Substitutions in a nanobody against an Archaeoglobi HD domain-containing protein

The starting design is a 123-residue nanobody (VHH) that sits across loops and neighbouring helices of an HD domain-containing protein from Archaeoglobi. All structures and effects on binding here are computed estimates, not measurements.

Target: MDVPEDVQRLWDKYKLDESVRRHCLTVARVAMKIAENIRKKGHEVDMDAVLKGALLHDIGRAITHDPFQHFIKSAEILRKEGVDEKIVRIAERHFSAGINAEEASKLGLIPKNYMPETLEEKIVSFADNLAMGVREGTFEEFMRRLEEIDRKNPEMRWLTERTRERARKMKEELERLSGLVF

Starting nanobody: DVQLVESGGGLVQPGGSLRLSCVASGFKLSMHLMGWVRQAPGKGLEWVSDIDVFGETYYADSVKGRFAISRDNAKNTLYLQMNRLKPEDTAVYYCARHSGPSKYTGRIEIEIAGQGTQVTVSS

Predicted structure:
Amino acid sequence: MDVPEDVQRLWDKYKLDESVRRHCLTVARVAMKIAENIRKKGHEVDMDAVLKGALLHDIGRAITHDPFQHFIKSAEILRKEGVDEKIVRIAERHFSAGINAEEASKLGLIPKNYMPETLEEKIVSFADNLAMGVREGTFEEFMRRLEEIDRKNPEMRWLTERTRERARKMKEELERLSGLVF
Amino acid sequence: DVQLVESGGGLVQPGGSLRLSCVASGFKLSMHLMGWVRQAPGKGLEWVSDIDVFGETYYADSVKGRFAISRDNAKNTLYLQMNRLKPEDTAVYYCARHSGPSKYTGRIEIEIAGQGTQVTVSS
Repeated sequence: MDVPEDVQRLWDKYKLDESVRRHCLTVARVAMKIAENIRKKGHEVDMDAVLKGALLHDIGRAITHDPFQHFIKSAEILRKEGVDEKIVRIAERHFSAGINAEEASKLGLIPKNYMPETLEEKIVSFADNLAMGVREGTFEEFMRRLEEIDRKNPEMRWLTERTRERARKMKEELERLSGLVF
Repeated sequence: DVQLVESGGGLVQPGGSLRLSCVASGFKLSMHLMGWVRQAPGKGLEWVSDIDVFGETYYADSVKGRFAISRDNAKNTLYLQMNRLKPEDTAVYYCARHSGPSKYTGRIEIEIAGQGTQVTVSS
């Protein structure tokens, strides 16, 4: 709901577009709902990391239009600014359902692991996949978006096939932990 | 061994059209953010347009509605259709693999660019 002062300062410093800020707020709302329900079921969740990770995950879009660079650039900005590494990794690992080092290499990215691993990282990554711009979407809508990508860019199918498998596993895990249905 | 080669520039009257082409070799342009930047005489580089790996397109305000970026993945070729050309569009146009413009830095980071193709719009 309210944006922490430190997040607001970073958004303003990097001149993050208002549409991107609204998207980050949508992701934060979805992520916090998932996190709270997981916590209610007795699991430890770092709520501050989820909130700030969601609000800051796309700050790299202030300096790049490239969807395969934006999460890398988010992490670079946040590390430079001295943000808690837990939050930095949430941003670094949020894109799609994760990209491993082999895939990063094939995409021409810095070849390292961009797979969400912690619960907080998974929550934000999944919430981002459910967000349709500034609107809360459904898992079915996310899967349809992957089909559209395949249709427009058949060369991406090798990656989107992996994304589908990863996203389904993440959905099942988060449903089990939260009691929600996506 | 990576290379970008632009073509299709020339002299055209105001209101005319040109189609620029850019053939990439040594890499698949469909796997990167690709676009066009231009440099008018005595000026710095100006971002014109991008297309990303998902097919989303972006345009500078000065060309929006007049220019259309596209690509043909089978030919590894990027295009810029330029319509309703104005004298202000006169520049060397470069095909580039780049980051897109940044409001924060006021710059565009170029990874690879071609030699450029001259577009002259003369009344």

Numbering is sequential along each chain, with no antibody scheme applied. Target His65 is surrounded by binder Leu33, Trp47, Tyr58 and Pro101, and hydrogen-bonds to binder Asp50 and the Ser99 backbone. Binder Phe54 rests against target Pro67, Phe68, Phe95 and Ile149, while binder Lys103 forms a salt bridge with target Asp17.

1. Predicted binding with K28Y worsens. Binder Lys28 only grazes target Glu155, but tyrosine finds no lasting partner, and binder Tyr104 loses contact with target Lys13. A positive charge near that glutamate may help even without close contact.

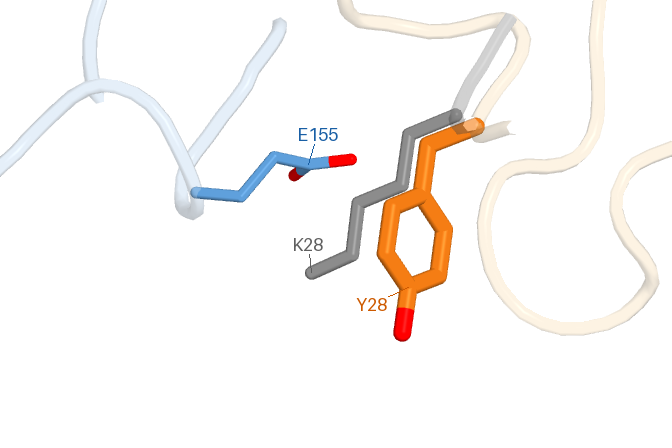
K28Y beside target Glu155, with the old side chain gray, the new one orange and target residues blue. Each close-up shows one of several predicted models, with close polar atoms joined by dashes; a bond that most other predictions lack is treated as absent in the text.

2. The short version for S102R: likely worse binding. Binder Ser102 hydrogen-bonds to the backbone of target Ala62 and leans on Ile63. Arginine keeps the Ile63 contact but gives up the hydrogen bond and approaches target Lys73, which probably repels it. Binder Tyr104 again leaves target Lys13.

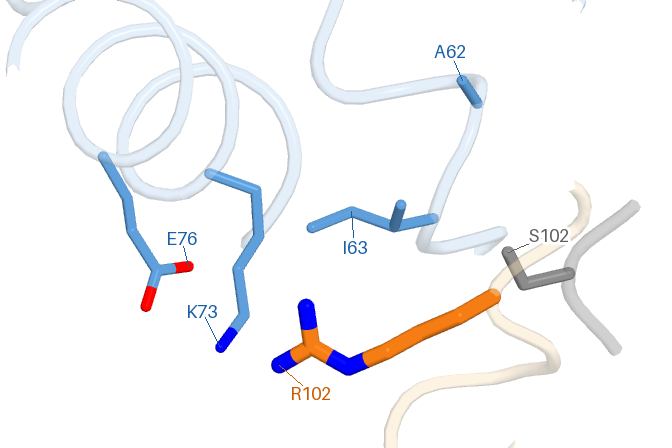
S102R with target Ala62, Ile63, Lys73 and Glu76.

3. For L33D, the prediction is that binding worsens sharply. Binder Leu33 lies against target His65 and Asp66, whereas the variant cannot be placed reliably on the target. Trading a hydrophobic contact for a negative charge beside Asp66 is a plausible cause.

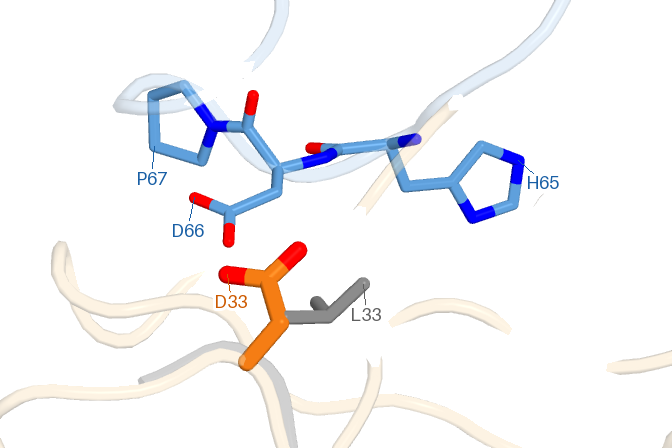
L33D laid onto the earlier design's pose, with target His65, Asp66 and Pro67.

4. As a result of L33Y, much of the predicted affinity is lost. Again no dependable binding arrangement emerges. Tyrosine is uncharged, so repulsion cannot explain both results: the space beside target His65 and Asp66 seems to suit leucine's size and nonpolar character.

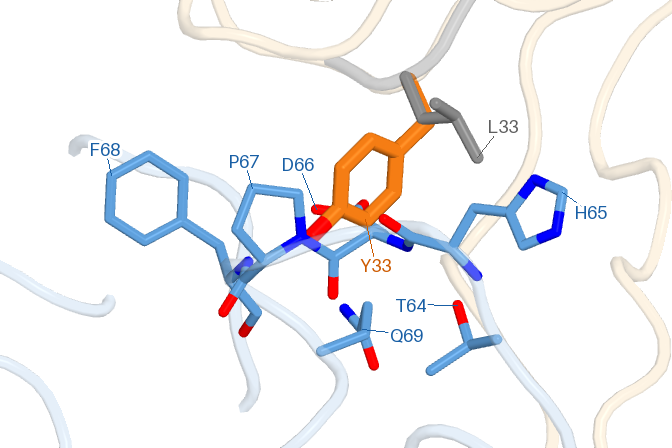
L33Y laid onto the earlier design's pose, with target Thr64 through Gln69.

5. The E56D/E111Y variant is predicted to bind more tightly than the best design so far, which is still the starting one. Binder Glu56 has no regular partner, while the shorter Asp56 forms a salt bridge with target Lys152. Binder position 111 makes no consistent contact before or after. Binder Phe54 loses target Phe68, and binder Arg71 loses its hydrogen bond to target Asn153. The substitutions arrive together, so neither can take the credit alone. Both carry forward.

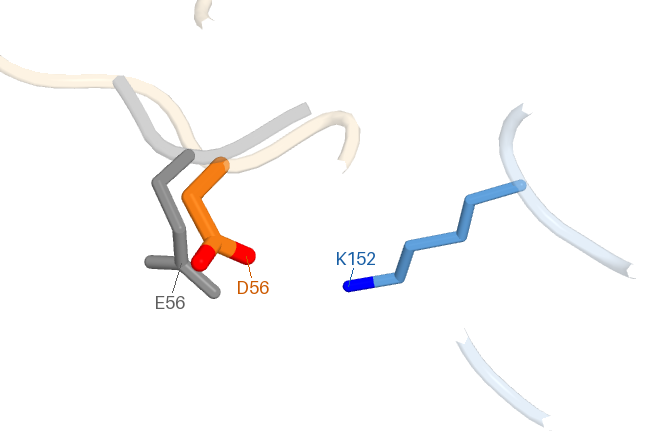
E56D with target Lys152.

6. Expected consequence of Y58V: strengthened binding. By this stage binder Tyr58 no longer holds its contact with target His65, and valine only brushes that residue. Binder Phe54 regains target Phe68, so the smaller side chain may let the neighbouring loop settle better. Y58V is kept.

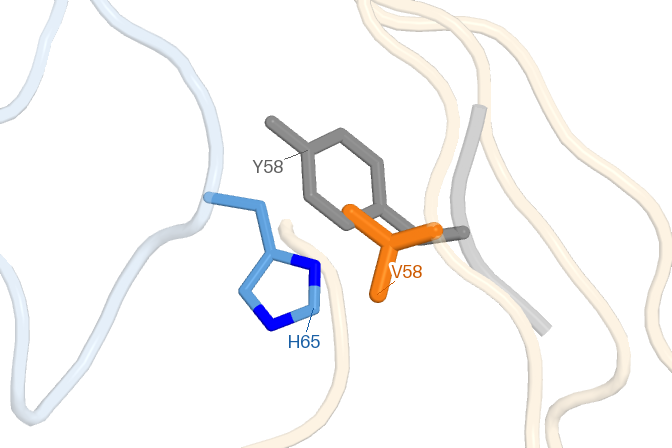
Y58V with target His65.

7. Modelled binding with L33R worsens greatly. Arginine still meets target His65 but drops Asp66, and the nanobody shifts. Binder Met31, His32 and Phe54 pick up target Trp158, Leu107 and Lys152, respectively, while binder Trp47 and Asp50 lose target His65 and binder Asp52 loses target Pro67. The new contacts apparently cannot make up for a disturbed hold on this loop.

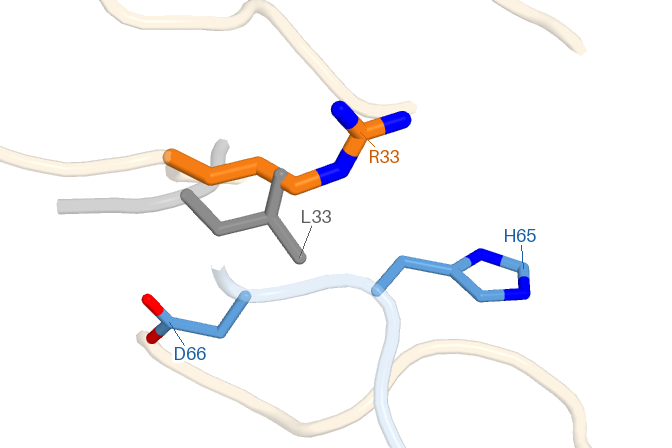
L33R with target His65 and Asp66.

8. The short version for R107K: likely no change in binding. Neither side chain engages the target consistently, and the positive charge is conserved. The binder keeps Arg107.

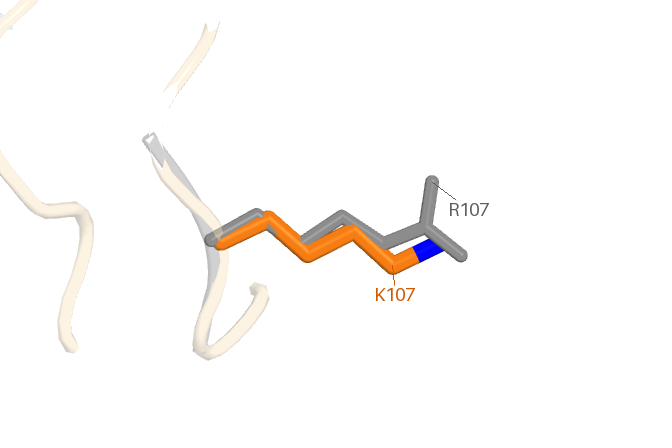
R107K, with no target residue close enough to draw.

9. For I110V, the prediction is that binding holds. This removes a methylene group from a binder position with no persistent target contact in either form. Ile110 stays.

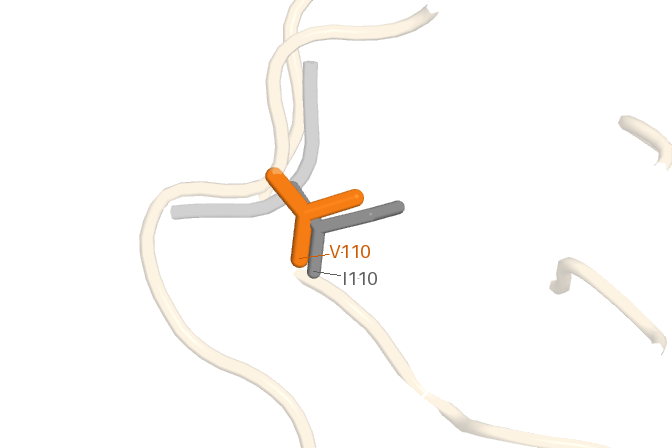
I110V, with no target residue close enough to draw.

10. As a result of E109I, computed affinity is essentially neither gained nor lost. Neither residue has a stable partner on the target. Elsewhere, binder Lys28 settles against target Glu155 while binder Asn73 loses a hydrogen bond to target Asn153, changes that may offset each other. The substitution is not kept.

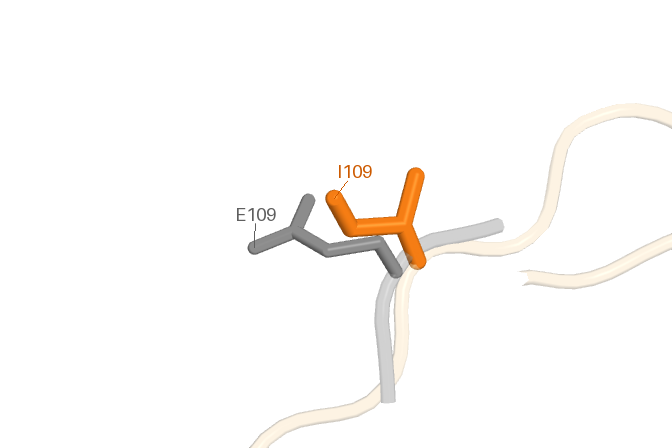
E109I, with no target residue close enough to draw.

11. The D56G variant is expected to bind about as tightly as the best design so far. Binder Asp56 now pairs with target Arg145 rather than Lys152. Glycine removes that salt bridge, and binder Tyr104 loses target Ile63. The bridge therefore looks dispensable, another reason for caution about crediting Asp56 in variant 5. Asp56 nevertheless remains.

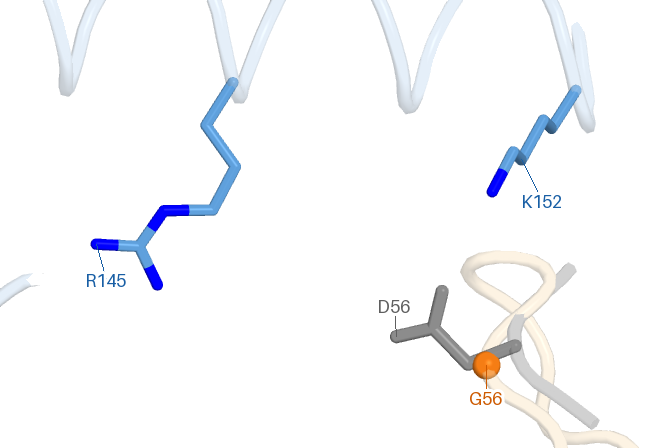
D56G with target Arg145 and Lys152.

12. Predicted consequence of H32K: strengthened binding. Binder His32 has no sustained contact, and lysine just reaches target Leu107. Binder Phe54 gains target Met156, while binder Tyr104 loses target Ile63. Better hydrophobic packing around Phe54 may contribute, but these small changes do not clearly explain the gain. H32K carries forward.

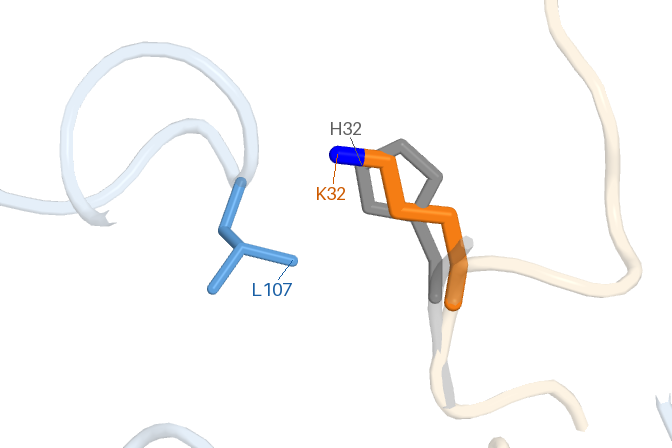
H32K with target Leu107.

13. Predicted binding with D52L worsens drastically. Binder Asp52 sits against target Pro67, and with leucine the complex has no trustworthy arrangement. That contact alone does not explain the loss, since leucine can also pack against proline. Aspartate may help shape the binder loop carrying Val53 and Phe54, or leucine may be too bulky.

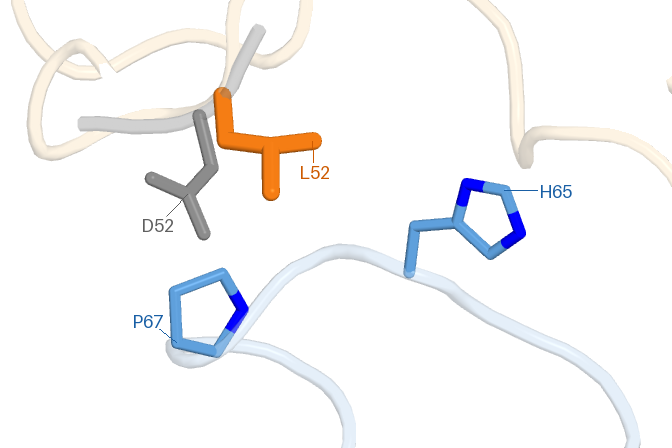
D52L with target His65 and Pro67.

14. The short version for G100I: likely much worse binding. Binder Gly100 lightly touches target Ile63 and His65, whereas isoleucine presses against both and Thr64. However, binder Ser99 loses its backbone hydrogen bonds to target Thr64 and His65, and binder Asp50 no longer lies against that histidine. The added bulk probably wedges the backbones apart.

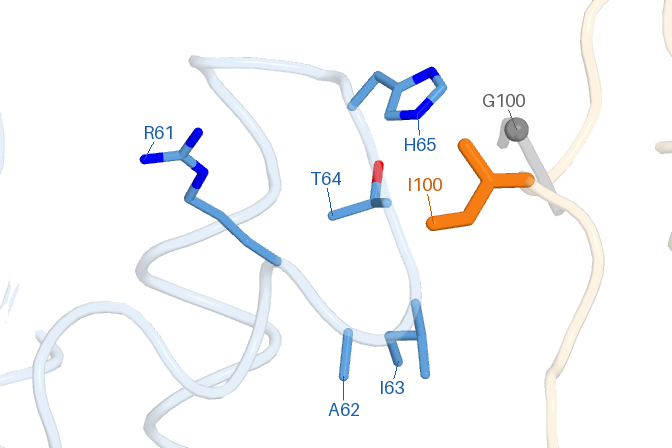
G100I with target Arg61 through His65.

15. For F54L, modelled binding holds. Leucine retains target Pro67 and Ile149, trading Phe95 and Met156 for Phe68. The hydrogen bond to the backbone of target Ala62 passes from binder Lys103 to Ser102, and Lys103 picks up target Lys15. The hydrophobic patch seems to accept either an aromatic or an aliphatic side chain. The binder keeps Phe54.

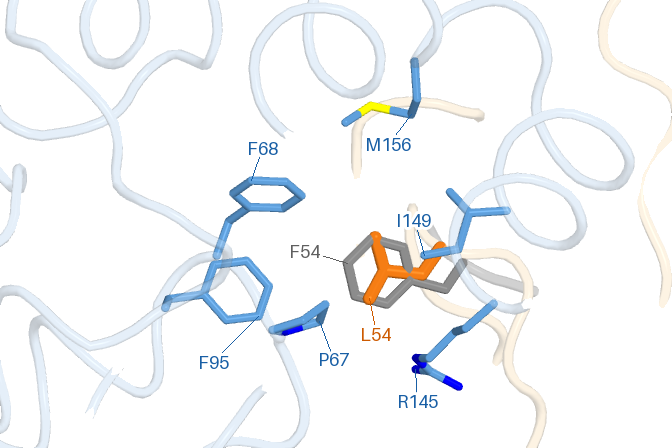
F54L with target Pro67, Phe68, Phe95, Arg145, Ile149 and Met156.

16. As a result of L33D/V53A, expected affinity falls steeply. Beforehand, binder Leu33 contacts target His65 and Asp66, and binder Val53 contacts target Phe68 and Met156, with a backbone hydrogen bond to Asn153. The variant has no convincing placement. L33D alone already did this in variant 3, so the effect of V53A remains unknown.

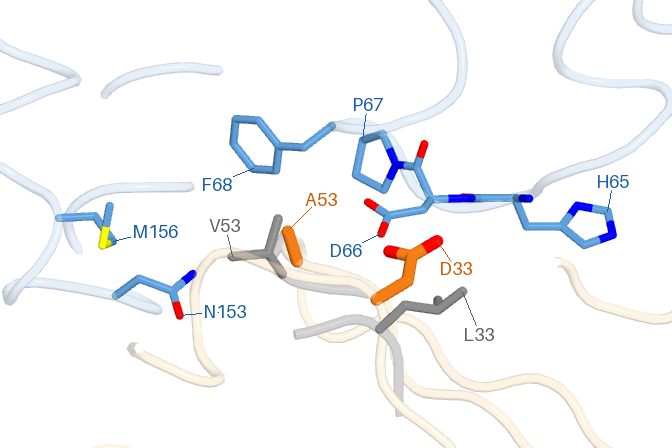
L33D/V53A with target His65, Asp66, Pro67, Phe68, Asn153 and Met156.

The best design overall is variant 12, carrying H32K/E56D/Y58V/E111Y. It is predicted to bind far better than the start, and its interface is modelled with confidence.

Final nanobody: DVQLVESGGGLVQPGGSLRLSCVASGFKLSMKLMGWVRQAPGKGLEWVSDIDVFGDTVYADSVKGRFAISRDNAKNTLYLQMNRLKPEDTAVYYCARHSGPSKYTGRIEIYIAGQGTQVTVSS

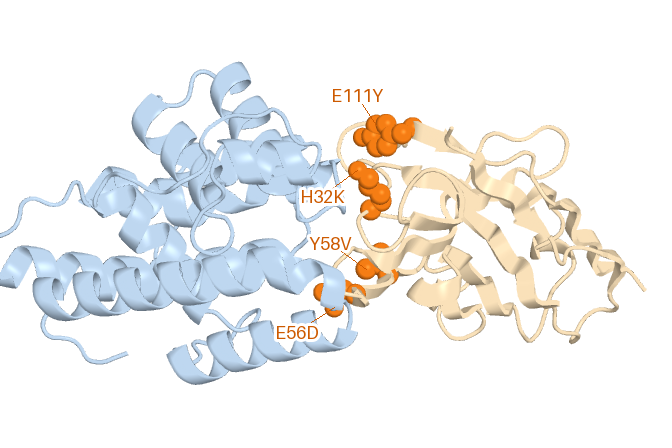
The whole final complex, with the target pale blue, the binder pale orange and side chains that differ from the start as orange spheres.

For this target, the predictions favor a close fit around its Thr64 to Pro67 loop. On the binder, that means a medium-sized hydrophobic leucine at 33, aspartate at 52, and glycine at 100, which appears to leave room for Ser99's backbone hydrogen bonds. Binder Trp47, Asp50 and Pro101 complete the enclosure of target His65, though they are not varied here. Alongside, binder Val53 and either phenylalanine or leucine at 54 cover the target's hydrophobic patch around Phe68 and Ile149.

Around that core, the predictions favor binder Lys28, which ends up salt-bridged to target Glu155, along with Lys32, a compact Val58 and a small, polar Ser102. Binder positions 56, 107, 109 and 110 tolerate the substitutions tried. The changes to avoid on the binder are charged or aromatic residues at 33, leucine at 52, bulk at 100, tyrosine at 28, and a positive charge at 102 next to target Lys73.